The target was an M15 family metallopeptidase from Pelagerythrobacter marinus.

Target sequence: MATPVAGFDADFDPLGWARQQGFTPTSGFRTQAHQDALRAQGLTKTRHSSHTRGDALDFAVPKGMTKAQAIAMVQRQYPGAKAIPSNGNSIHVTFPGWGKAPDVSGSRRRYGGR

Starting minibinder: MSKSEKVATVDAIQDILIPIMNPLVQELFQEEIRRGRKGKYKDRLESIFHDIFESLEDLKDELEDQ

Here is the predicted structure of the unmutated complex.
Amino acid sequence: MATPVAGFDADFDPLGWARQQGFTPTSGFRTQAHQDALRAQGLTKTRHSSHTRGDALDFAVPKGMTKAQAIAMVQRQYPGAKAIPSNGNSIHVTFPGWGKAPDVSGSRRRYGGR
Amino acid sequence: MSKSEKVATVDAIQDILIPIMNPLVQELFQEEIRRGRKGKYKDRLESIFHDIFESLEDLKDELEDQ
């Protein structure tokens, strides 16, 4: 059985899809230790996160596109994803049950106050 | 109510919030541009809704851990 978001076969590649749209990954998998450090700095309010489960990716939206447009693009491609505005020029997308989001901190990192 | 039903209820609340969050942010952004304001209130509302959304994720995780 597959859901619109939970189809995690070999073709499920939201990071690759997002890059093709011109989005820049800014956050993905986050360790609990990293989450705890962010919370201690006041950059997040929660102990647990969709990022610590491996369910989430954040993207910076390219120039000329609004967050609303980016969210609509994500929801059209992945109807079961939970896409919301995030800090700065970015959006947050949870893919419920994915569990395989890569750590993108080495390529691009923009979370809250950096 | 079972654990999975509780989690599904929280998940459904998130689904109700998502369309509200998106149109509200867009409307405030357009109004700020028309009035020449910076994006202060747009940023504040986005932060508030983002925190609510993530708190609901945290609650789902806590319920799963029972």

All structures and effects on binding described here were predicted by computation, not measured.

The first candidate had aspartate in place of the binder's Ile18, which rested against the target's Lys82. It scored below the starting sequence, which remained the working design. No reliable bound structure emerged; a short carboxylate was probably a poor partner for the lysine's hydrocarbon stem.

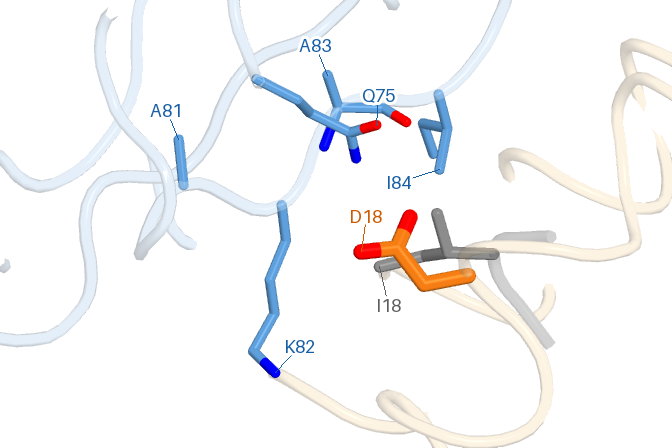
Aspartate (orange) in place of Ile18 (gray), with target residues (blue) including Lys82 and Ile84. The close-ups each come from a single predicted structure, whose polar contacts are dashed; only those that persist from model to model count as bonds in the text.

Glutamate in place of Asp61 lengthened a side chain that touched the target's His48 and formed a salt bridge with its Arg53. The candidate scored about level with the working design and was set aside. The contacts persisted, so the extra methylene apparently added little.

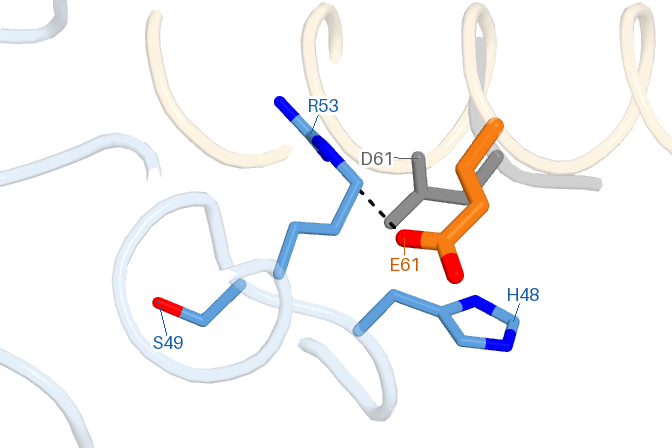
Glutamate in place of Asp61, beside target His48, Ser49 and Arg53.

The next candidate combined asparagine in place of Glu46, glutamine in place of Asp51 and serine in place of Phe53. The acids had paired with target Lys67 and Lys45, respectively, and the ring had lain against target Lys82 and Ile84. The calculation strongly disfavored the combination and could not place it confidently. Lost charge pairing, lost nonpolar surface or both may have been responsible.

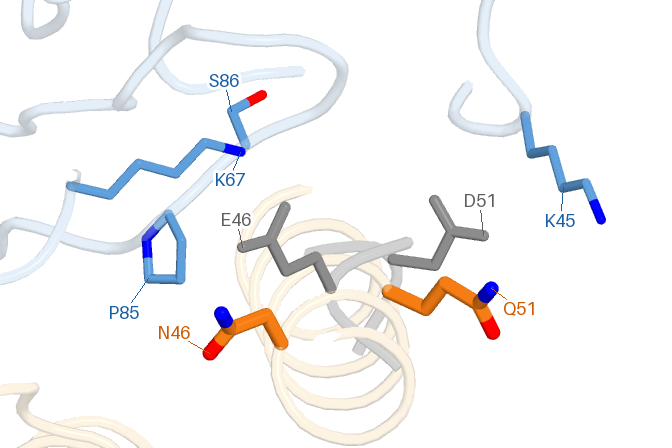
Asparagine in place of Glu46 and glutamine in place of Asp51, with target Lys45, Lys67 and Pro85.

Isoleucine in place of Asp61 removed the charge beside target His48 and Arg53. This was a far better predicted binder and became the working design. Ile61 packed against both residues and target Ser49, while Arg53 gained a salt bridge to the binder's Glu64 and lost one to its Glu57. The site seemed to suit a branched hydrocarbon better than either acid, with the arginine's charge met from elsewhere.

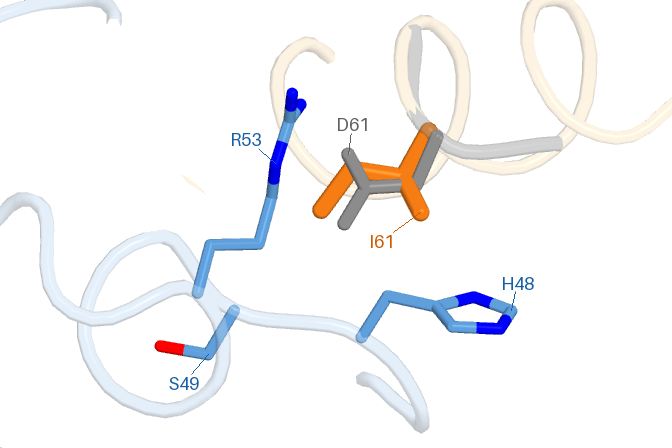
Isoleucine in place of Asp61, beside target His48, Ser49 and Arg53.

Glutamine in place of Asp11 came with tyrosines in place of Asp51 and Asp58. Asp11 and Asp51 had paired with target Lys82 and Lys45; Asp58 had touched target Thr46 and hydrogen-bonded to the backbone and side chain of target His48. The candidate scored far below the working design. With no dependable model of the complex, the loss could not be assigned to any one mutation.

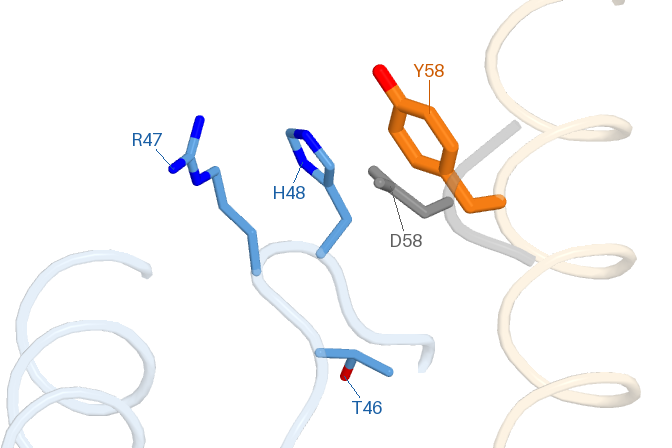
Tyrosine in place of Asp58, one of three mutations, near target Thr46, Arg47 and His48.

Tyrosine in place of Asp58 was then tried alone at the same His48 contact. It too was a far poorer predicted binder. The tyrosine hydrogen-bonded to target His48, but the backbone bond was gone, and binder Ile61 lost contact with target His48 and Ser49. The bulky ring probably disturbed a close fit, and new hydrogen bonds from binder Glu54 did not compensate.

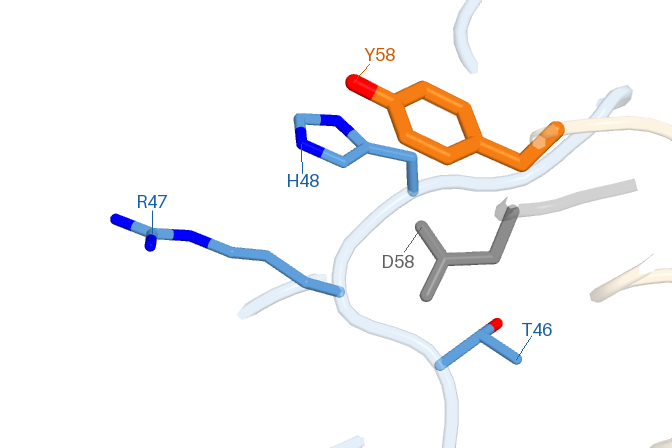
Tyrosine alone in place of Asp58, near target Thr46, Arg47 and His48.

Proline in place of Asp11 altered a salt-bridge partner of target Lys82 in the binder's first helix. The mutation was heavily disfavored. Proline only grazed the lysine; besides lacking charge, it has no backbone amide hydrogen and may have strained the helix.

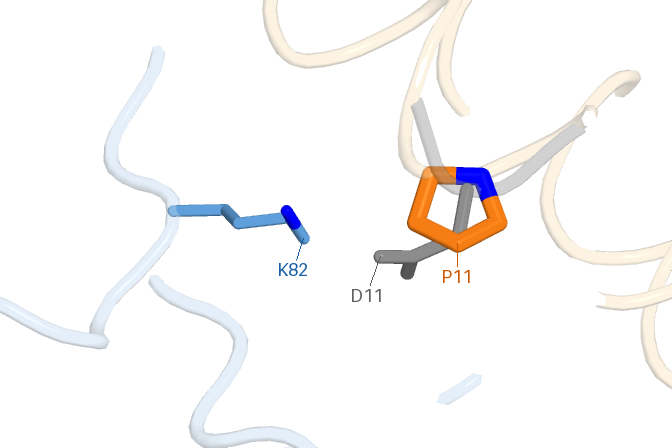
Proline in place of Asp11, beside target Lys82.

Another candidate carried glutamate in place of Phe29, serine in place of the loop residue Lys38 and lysine in place of His50. Only the histidine had made steady contact, with target Ile84 and Ser86. The candidate scored above the working design, and all three mutations were kept. Lys50 retained the Ser86 contact, Glu29 brushed target Thr66, and Ser38 had no lasting partner. These contacts did not explain the gain.

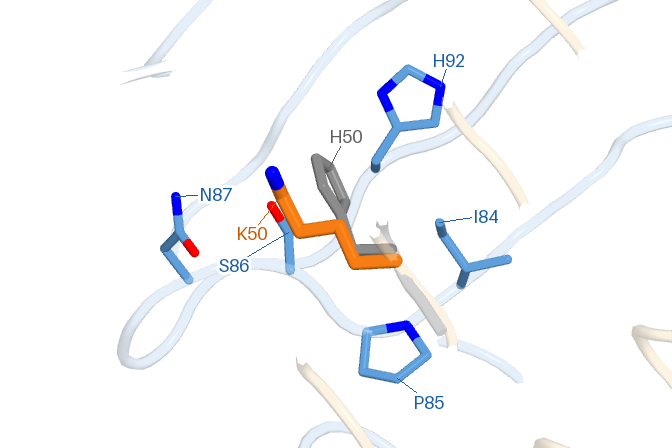
Lysine in place of His50, with target Ile84, Ser86 and Asn87.

Alanine in place of Lys50, valine in place of Phe53 and glutamate in place of Asp58 followed. On the target, Lys50 had touched Ser86, Phe53 had met Lys82 and Ile84, and Asp58 had engaged Thr46 and His48. The result was a much poorer predicted binder. Ala50 touched target Arg114 instead, Val53 kept only Ile84, and Glu58 met His48 without hydrogen bonds. Binder Phe49 also left target Ile84 and Pro85, suggesting a widely loosened fit.

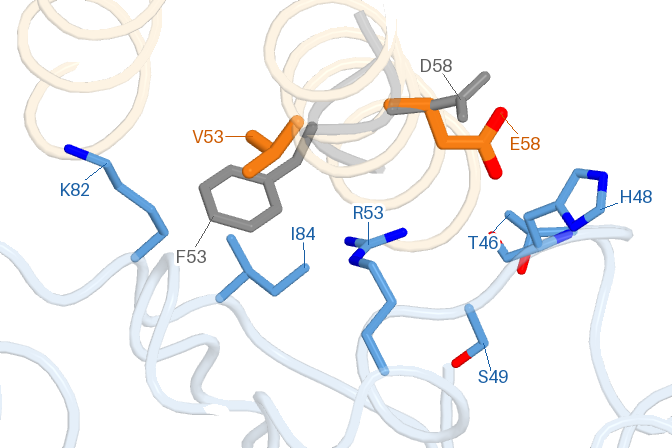
Glutamate in place of Asp58 and valine in place of Phe53, with the old binder overlaid on the new pose, near target His48, Lys82 and Ile84.

Threonine in place of Ser47 changed a second-helix residue with no steady target contact. The calculation was essentially indifferent, and serine stayed. Threonine found no partner either, which probably explained the tie.

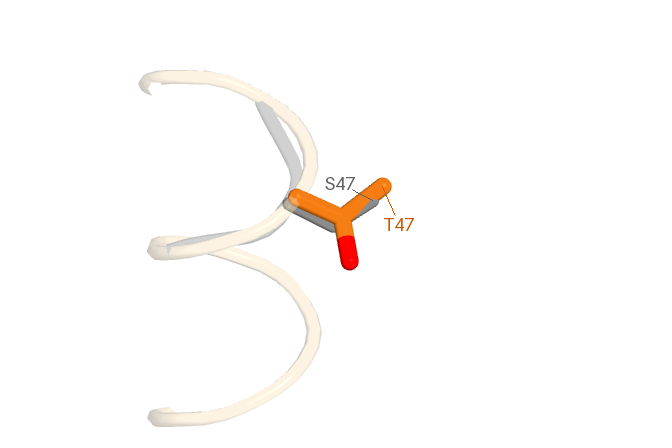
Threonine in place of Ser47, with no target residue close enough to draw.

Tyrosine in place of Phe53 added a hydroxyl to the ring lying against target Lys82 and Ile84. It scored about the same and was not adopted. Tyr53 preserved that packing, reached target His92 and hydrogen-bonded to target Thr94. The new bond may only have repaid the cost of taking the hydroxyl out of water.

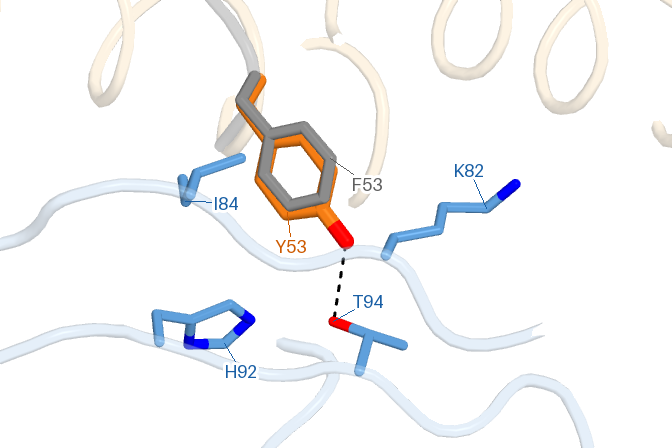
Tyrosine in place of Phe53, among target Lys82, Ile84, His92 and Thr94.

Tyrosine in place of Phe53 returned with asparagine in place of Lys50, which touched target Ser86, and lysine in place of Glu57, which hydrogen-bonded to target Thr94. This candidate scored far below the working design and had no trustworthy bound arrangement. Since tyrosine alone was tolerated, suspicion fell on the other mutations or the combination.

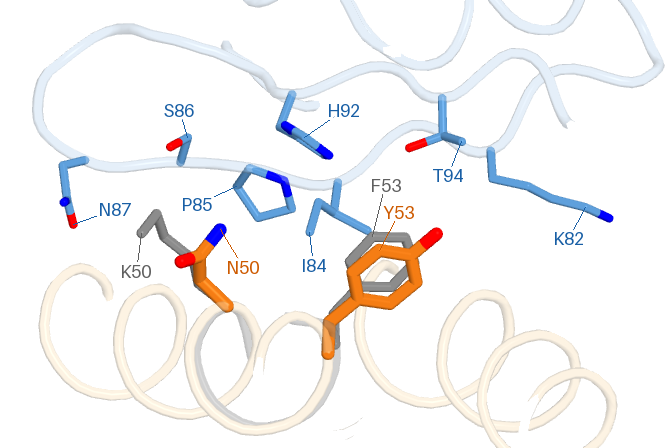
Tyrosine in place of Phe53 and asparagine in place of Lys50, near target Ile84, Ser86 and Thr94.

Glutamate in place of Gln26 was combined with aspartates in place of Glu46 and Glu62. Gln26 had touched target Ala68, Glu46 target Lys67 and Pro85, and Glu62 target His48. The calculation disfavored the set. Each position kept its partners, although binder Asp51 no longer packed against target Lys45. The shorter acids may have fitted less well, but the contacts gave no clear cause.

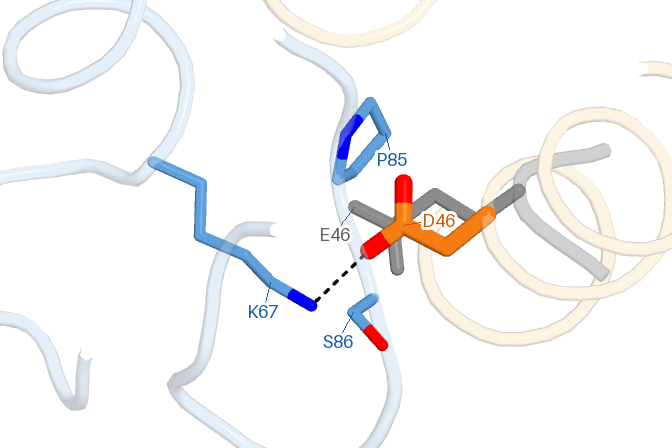
Aspartate in place of Glu46, near target Lys67, Pro85 and Ser86.

Tryptophan in place of Glu46 removed the acid that paired with target Lys67 and leaned on target Pro85. It made a far poorer predicted binder. The indole lay against Lys67, but the salt bridge and proline contact disappeared, suggesting that bulk could not replace complementary charge.

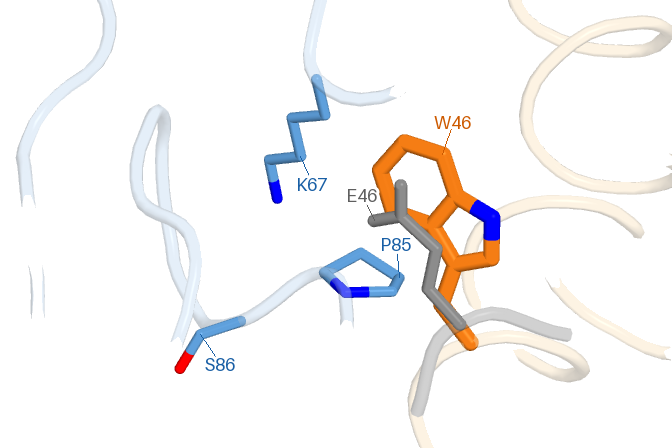
Tryptophan in place of Glu46, near target Lys67, Pro85 and Ser86.

Tyrosine in place of Phe49 modified the ring covering target Ile84 and Pro85. The calculation favored it, and it entered the working design. The ring kept both contacts; elsewhere, binder Asn22 left target Ile71, and binder Glu57 approached the like-charged target Asp55. No hydrogen bond appeared for the hydroxyl, so the gain remained unexplained.

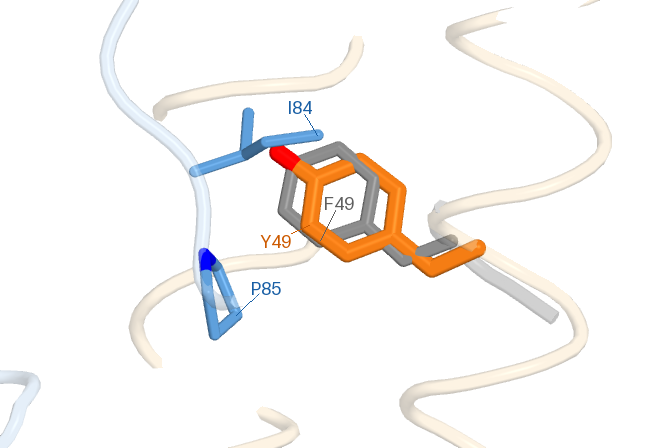
Tyrosine in place of Phe49, beside target Ile84 and Pro85.

Arginines in place of Asp11 and Glu54 accompanied leucine in place of Ser55. Asp11 had paired with target Lys82, while the other two had skimmed the target loop around Thr46. The candidate scored far below the working design. Leu55 packed against Thr46 and Arg54 grazed it, but Arg11 scarcely met Lys82, and binder Gln14 lost that contact. Reversing the charge beside the lysine was a plausible cause, though it was not tested alone.

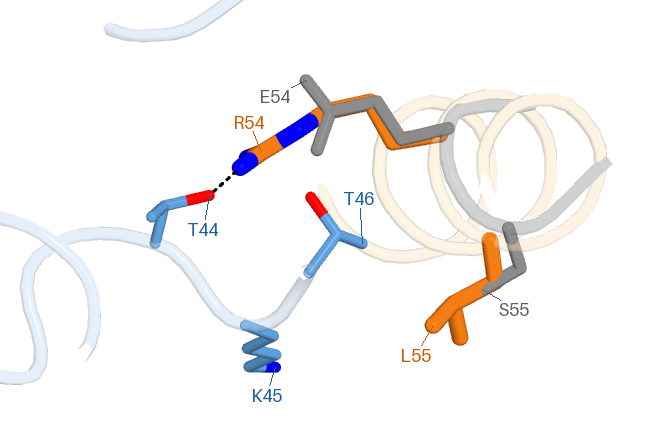
Arginine in place of Glu54 and leucine in place of Ser55, near target Thr44, Lys45 and Thr46.

The best design overall carried Glu29, Ser38, Tyr49, Lys50 and Ile61. It was a far better predicted binder than the start, with a confidently modelled interface.

Final sequence: MSKSEKVATVDAIQDILIPIMNPLVQELEQEEIRRGRSGKYKDRLESIYKDIFESLEDLKIELEDQ

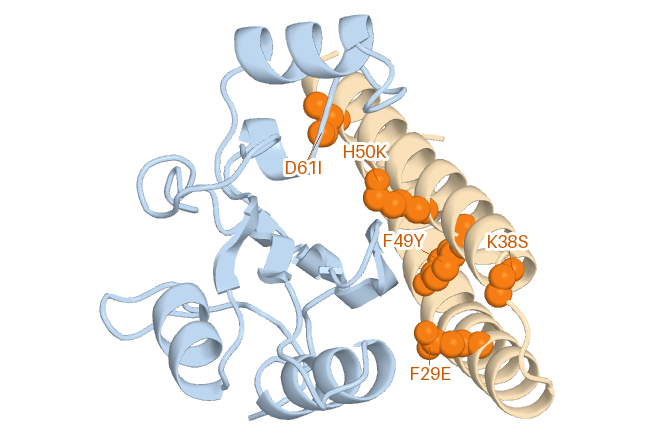
The final complex, with the target pale blue, the binder pale orange and the mutated side chains as orange spheres.

The predictions favored a binder with a branched nonpolar residue at position 61 against target His48, Ser49 and Arg53, and a short acid at 58 to hydrogen-bond with His48. Aromatic rings covered the target strand around Ile84, with tyrosine preferred at binder position 49 and either phenylalanine or tyrosine accepted at 53. Target Lys82 was best served by aspartate at 11 and nonpolar packing from 18, and target Lys67 by glutamate at 46. Binder Glu29, Ser38 and Lys50 were supported only as a group. The predictions argued against aspartate at 18, proline at 11, large aromatic rings at 46 or 58, and combinations that removed the acids facing the target's lysines.